Substitutions in an antibody Fv against a Neptunomonas phosphohistidine phosphatase

The target is a phosphohistidine phosphatase from Neptunomonas: MLILMRHGEAGWDASSDRERVLTEAGIAYIDRQITHYQQSLLSIEKIISSSYARAKQTASQVHSIIPEAQWVIDDRWSPDAPLSDAIAALEEHWVDNLLVVTHQPLIGYAVPFLAEGVVHTPEPLLPGQLVVLDLLWPASASAIRLSL

The starting Fv, with VH and VL each numbered sequentially: VH: DVQLQESGPSLVKPSQTLSLTCSVTGDSISSKFWSWIRKFPGNRLEYMGFVQNPRNIYYNPSLKSRISITRDTSKNQYYLDLNSVTTEDTATYYCANRPLEYWGQGTLVTVSA VL: DIVLTQSPATLSVTPGNSVSLSCRASQSVGTSLHWYQQKSHESPRLLIKYASKSVSGIPSRFSGSGSGTDFTLSINSVETEDFGMYFCQQSLGKLLTFGGGTKLEIK

Predicted complex (target, then binder):
């Protein structure tokens, strides 16, 4: 199982994009997402996030309910990373139950690539939204989207 | 230790383009947000927008596409262009970082025939 | 746009007395509200960040309080160098907005 999650809503009261932090509303929404998807999130063995403050904050909120999960920082899942680098990061860190906390537009390319093998335009995901994928290995059209 | 300094003309004729430069010292402008603000006669402050890079720029909707904010990282400068100015654009113009902790000294620009 | 309304527009005070300046937001900004001082011919100076957090180099007689829509800047024992304009500014989104200002003047 792979879960791809976009970081929560972040503010603009920062000196750089890397330093943008979650809003109060963003934090609250991530708490609701954690409650709604708790059964899937409790099974996660490893979390990958980018080094961006908003991704680390989102990953940290999820990690608080699964403190035994390994947490890895990998900027191949940063906002401007090419999809090929992001897939290589999945291959390197692969475990049966993996969560990635990342950014638009990269997440929007990754989901349809893994599920349908399509890379035309990024699928829209809102801040804090996630997609649950059933797959054995991260390759083109290798995944089934799960409804939870 | 960041310092910002505005430069440009103090007088601009109506219908022309107002062009200002902000020179930044003590930090690189790369990867950070850099702002323009103006203060009208009567002490009203207006946030004009910011630039980080060519793909991450924000303009105040009230300026209705008259505004352009650009940068040159090799000179460590960023720029304001305001097109089709009127006498209502007379103001003191400031450059600043975001979250508006470091400000330039300001430059008064008068729009007059 | 988030509108910030400052009151009073002018505040006359005798040095040594304490004052409070009000800022009200048209919608909640949480604690994303900041206070500036501007004296004649000077750039704005940040006094208080995030409603109540101190700024290095600012005298301790300046303090801030509030959250949501109602905010207060307090100046304990006003000094002669404190006279000038005071602005609030919100930072909730990409568009920053400022209050109309309060002029602090000698009584």

Every structure and binding outcome described here comes from a computer prediction, and none has been measured.

We begin with two substitutions together, VH F33L and VL S91D, and the pair is predicted to bind far more weakly than the starting design. VH F33, in CDR-H1, lies against the target's W12, S16, D17 and R20, while VL S91, in CDR-L3, hydrogen bonds to the target's D13. Leucine offers less surface than the ring, and aspartate would bring a negative charge to an acidic partner. The model cannot place the variant reliably, so either could be responsible. The starting design remains our template, the best so far.

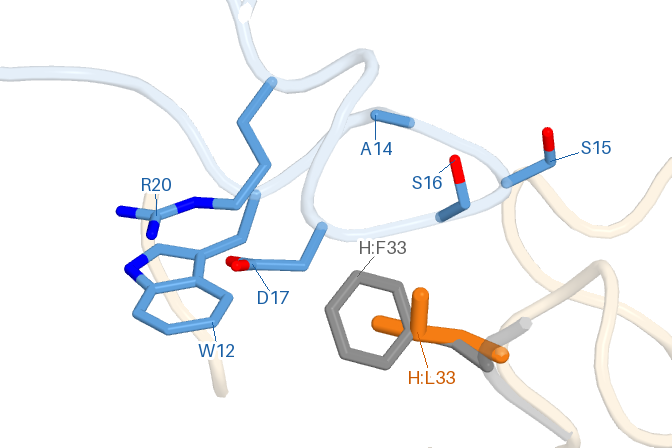
VH F33L overlaid on the earlier pose near target W12, S15, D17 and R20, with the old side chain gray, the new one orange and target residues blue. These views use one predicted model apiece and draw its polar contacts as dashes; the description keeps to bonds found in a majority of the models.

In round two, VL G30E makes the Fv much less likely to bind, by the model. This CDR-L1 glycine only grazes the target's E24, and the glutamate variant has no dependable bound structure. Repulsion between the acids is conceivable, but we have no contacts to confirm it. The template stays.

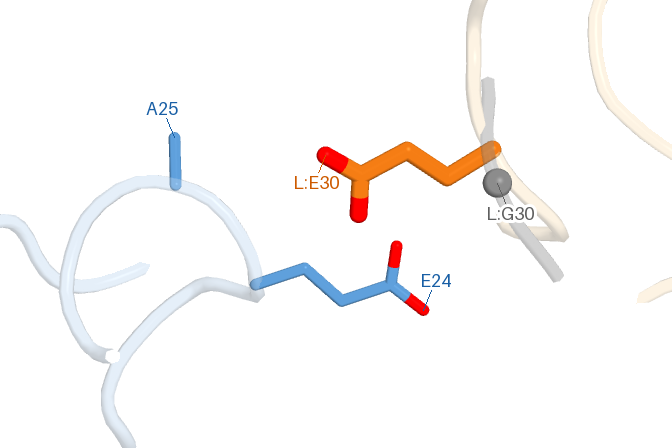
VL G30E beside target E24 and A25.

Round three takes VH F33L by itself, which is predicted to destabilize the complex severely. The phenylalanine's contacts, including a backbone hydrogen bond with the target's S15, give way to an uncertain placement of the whole Fv. So this substitution is enough for a loss like that of round one, and we still know nothing about VL S91D alone.

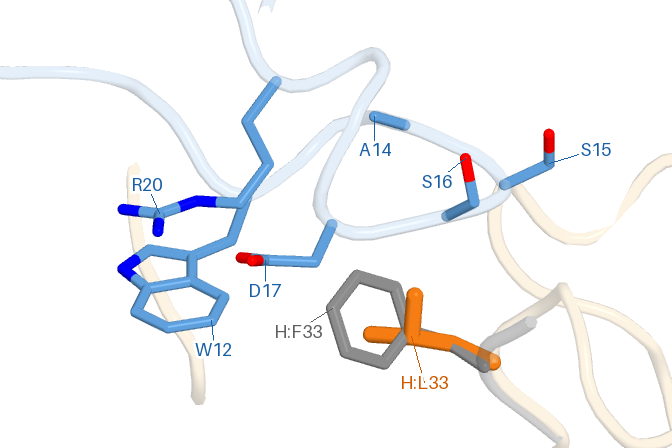
VH F33L overlaid on the earlier pose, with target W12, S15, S16, D17 and R20.

Round four combines VL G30E with VL S91A, and this design is predicted to bind more tightly. VL E30 rests against the target's T23 and E24 and hydrogen bonds to the backbone of E24 and A25, despite the like charge nearby. VL A91 gives up the serine's hydrogen bond but stays against the target's D13 and bonds to it backbone to backbone. Meanwhile VL H34 gains a hydrogen bond to D13, and VL L92 a backbone bond to the target's W12.

Notice that the same glutamate fared badly without the alanine. Perhaps removing the hydroxyl lets the target's loop settle differently, though without VL S91A alone we cannot say what the glutamate adds. Both substitutions enter the template.

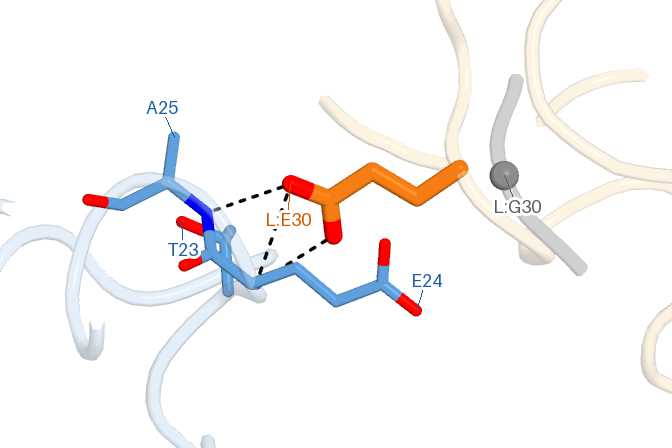
VL G30E with target T23, E24 and A25.

With VL K94E, in round five, predicted binding becomes far weaker. This CDR-L3 lysine lies against the target's W12, and the model finds no convincing arrangement once it is replaced. Glutamate is shorter and reverses the charge, which plausibly suits neither a tryptophan ring nor the acidic surroundings. We keep the lysine.

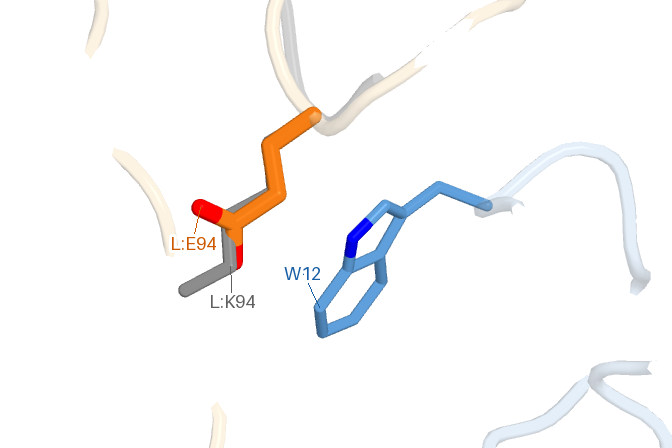
VL K94E overlaid on the earlier pose, next to target W12.

Round six, VL S32I, is predicted to destabilize the complex. The CDR-L1 serine hydrogen bonds to the target's D13, whereas isoleucine can only touch it. VL Y50 picks up a hydrogen bond to D13 and VH F33 gains contact with the target's R20, but VL L92 loses its backbone bond to W12. A small hydrogen bond donor seems the better neighbor for this carboxylate, and the serine stays.

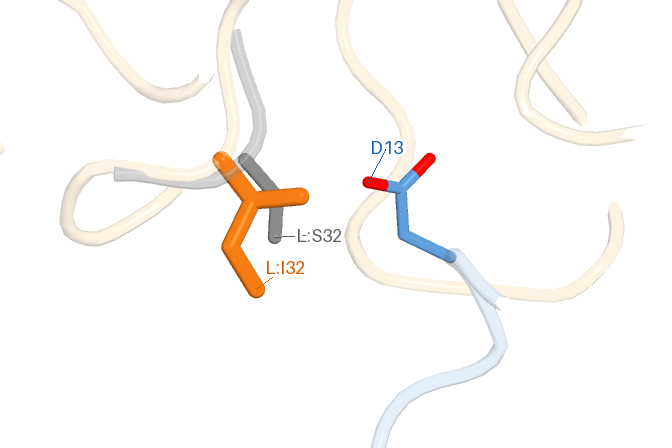
VL S32I next to target D13.

In round seven the substitution is VH P99L, and the model finds the result more likely to bind. The proline, in CDR-H3, hardly reaches the target's D13, while leucine extends along D13, A14 and S15. It may fill space that was empty, and removing proline may also free the backbone. VH L99 joins the template.

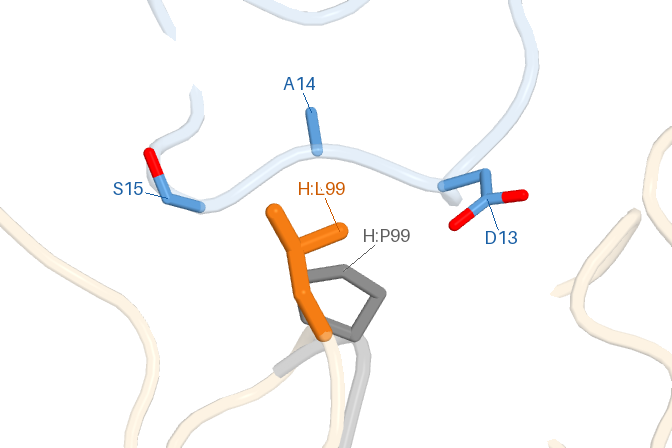
VH P99L alongside target D13, A14 and S15.

Round eight pairs VH R98I with VL S32G, for a large drop in predicted binding strength. VH R98, in CDR-H3, hydrogen bonds to the backbone of the target's W12, and VL S32 to the target's D13. Neither replacement has a side chain that can do this, and the modelled complex becomes unreliable. We cannot divide the blame, and we adopt neither.

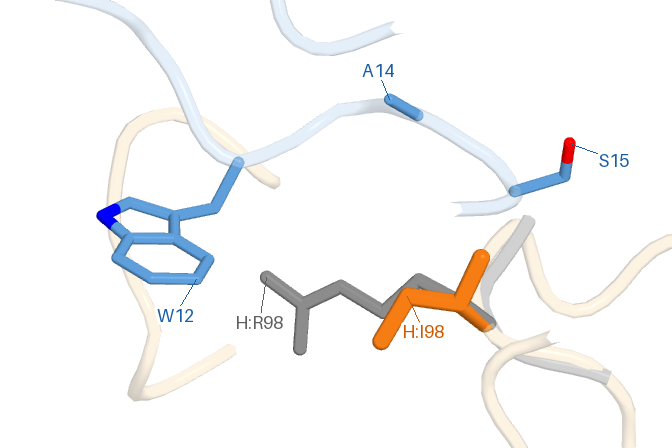
VH R98I overlaid on the earlier pose, with target W12, A14 and S15.

Round nine returns to VH F33L on the current template, and it is predicted to bind more weakly. This time we have a structure to read. Leucine keeps the backbone bond to the target's S15 and still touches S15 and S16, but it loses W12, D17 and R20. That suggests the broad ring is valuable because it spans this stretch of the target, so phenylalanine stays.

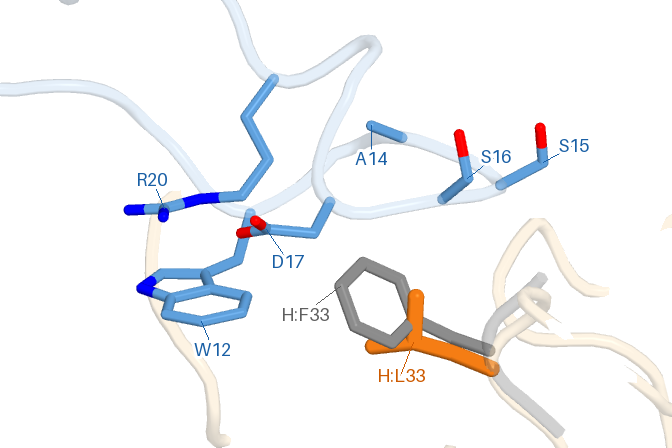
VH F33L among target W12, S15, S16, D17 and R20.

VH F33Y and VH R98F come together in round ten and leave the Fv far less likely to bind, by the model. No trustworthy structure emerges. Tyrosine keeps the ring at VH 33 but adds a hydroxyl that needs room, and phenylalanine at VH 98 cannot make arginine's hydrogen bond to the target's W12. Both variants lacking that arginine do very badly, but each carries a second substitution, so its importance remains an inference. The template is unchanged.

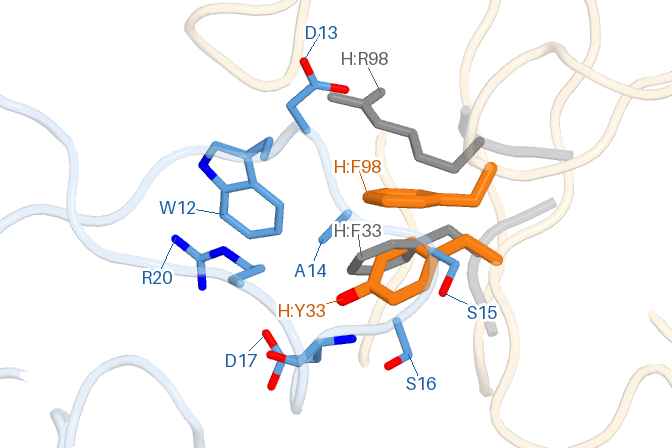
VH F33Y and VH R98F overlaid on the earlier pose, with target W12 through D17 and R20.

Round eleven, VL A91G, is predicted to stabilize the complex. Alanine sits against the target's D13, while glycine only brushes W12 and D13, and a salt bridge from VH R55 to the target's D80 disappears. The contacts do not explain the gain. Extra room or backbone flexibility in CDR-L3 is a possibility, and we carry the glycine forward.

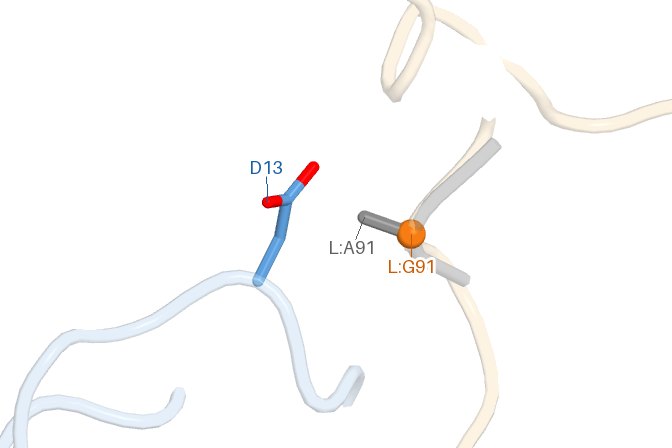
VL A91G near target D13.

Tighter binding is the prediction for VH N56L in round twelve. The CDR-H2 asparagine makes only glancing contact with the target's W12 and D17, and leucine settles against both. The salt bridge between VH R55 and the target's D80 returns, and VL S32 fits more closely against D13. A moderately sized nonpolar side chain probably suits the neighboring tryptophan, and this design becomes the template.

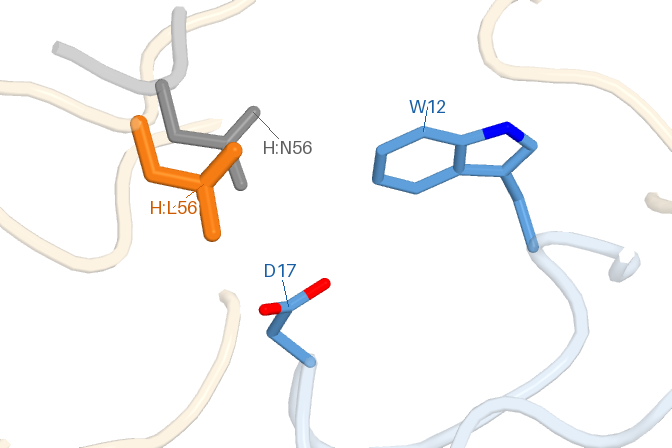
VH N56L with target W12 and D17.

Round thirteen enlarges that residue with VH L56F, which is predicted to bind more weakly. Phenylalanine touches the target's W12 and D17 just as leucine does, but across the interface VL S32 loses its close fit with D13. The bulkier ring may shift the Fv a little. We stay with leucine.

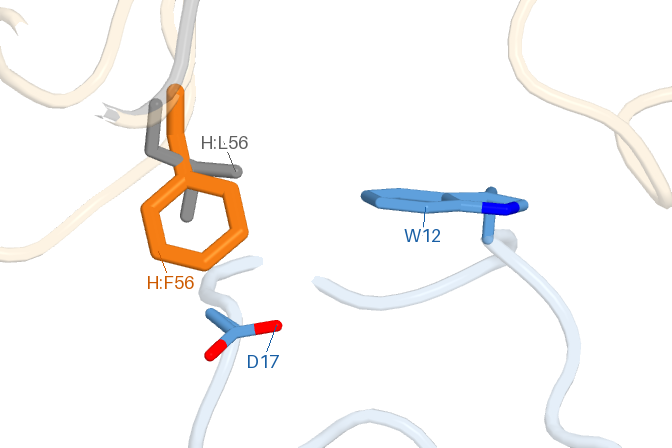
VH L56F with target W12 and D17.

In round fourteen, VH L99I leaves predicted binding about the same. Leucine runs along the target's D13, A14 and S15, while isoleucine retains only A14. The wider reach therefore seems dispensable, and the benefit over proline may come from aliphatic contact at A14 or from a freer backbone. The template keeps leucine.

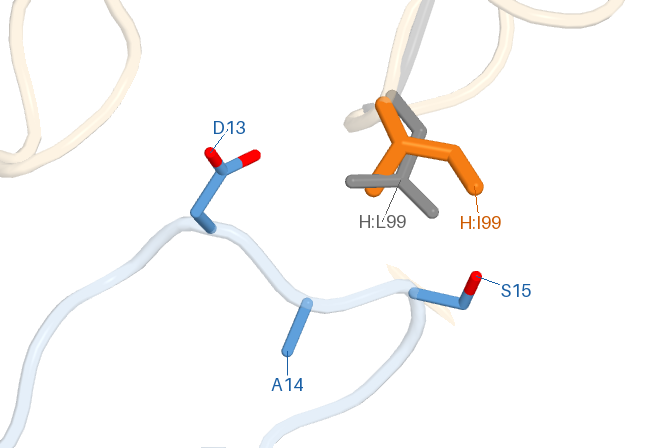
VH L99I alongside target D13, A14 and S15.

Round fifteen joins VH L99F to VL Y50F, and the two are predicted to destabilize the complex greatly. The model can no longer position the Fv with any certainty. A ring at VH 99 could crowd the target's D13 to S15 segment. VL Y50, in CDR-L2, lies against D13 and hydrogen bonds to its backbone, a bond that phenylalanine's side chain cannot make. Either explanation could hold, and neither substitution is kept.

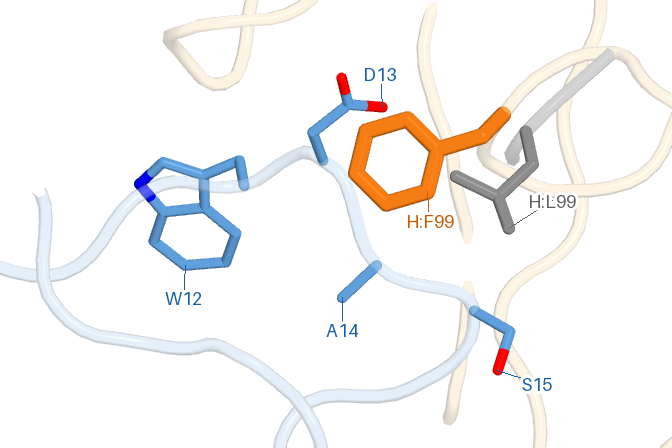
VH L99F overlaid on the earlier pose, with target W12, D13, A14 and S15.

Round sixteen, VL E30Y, gives a design that is less likely to bind, by the model. Glutamate touches the target's T23 and E24 and hydrogen bonds to the E24 backbone, whereas tyrosine just skims E24. VH F33 also loses some contact with the target's S15, VL S32 loosens against D13, and VL H34 loses its hydrogen bond to D13. In this template, glutamate's contacts appear to outweigh the nearby like charge, so it stays.

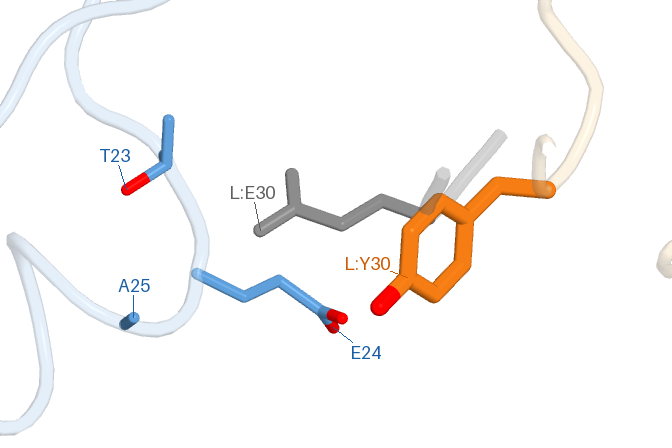
VL E30Y with target T23, E24 and A25.

The best design overall is the template from round twelve. It carries VH N56L, VH P99L, VL G30E and VL S91G, and it is predicted to bind far more tightly than the start, with a confidently modelled interface.

Its sequence is: VH: DVQLQESGPSLVKPSQTLSLTCSVTGDSISSKFWSWIRKFPGNRLEYMGFVQNPRLIYYNPSLKSRISITRDTSKNQYYLDLNSVTTEDTATYYCANRLLEYWGQGTLVTVSA VL: DIVLTQSPATLSVTPGNSVSLSCRASQSVETSLHWYQQKSHESPRLLIKYASKSVSGIPSRFSGSGSGTDFTLSINSVETEDFGMYFCQQGLGKLLTFGGGTKLEIK

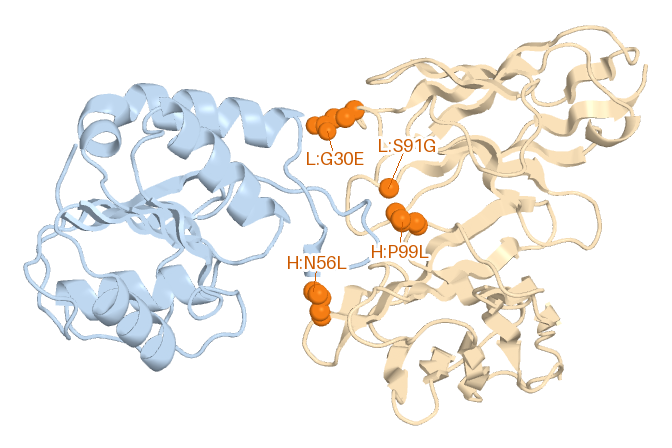
The whole final complex, with the target pale blue, the Fv pale orange and the side chains that differ from the start as orange spheres.

So what does this target want? The predictions favor a binder that encloses its loop from W12 to D17, with nonpolar surface around W12 and hydrogen bond donors around D13. That means a phenylalanine spanning the loop at VH 33 and a medium aliphatic side chain at VH 56 and VH 99: leucine at the former, leucine or isoleucine at the latter. VH F50, VH R98 and VL K94 also lie against W12, and the arginine bonds to its backbone.

Around the target's D13, the predictions favor polar groups from VL S32, VL H34 and VL Y50, with glycine at VL 91, whose backbone bonds to D13 as that of VL L92 does to W12. At the edges, VH Q52 bonds to the backbone of the target's D17 and VH R55 pairs with D80, though neither was varied. Glutamate at VL 30 reaches T23 and E24, but is favored only with alanine or glycine at VL 91.

The predictions argue against leucine at VH 33, phenylalanine at VH 56, isoleucine at VL 32, tyrosine at VL 30 and an acid at VL 94. They also suggest caution about removing the donors at VH 98 and VL 50 or adding a ring at VH 99, although those substitutions were only tried in pairs.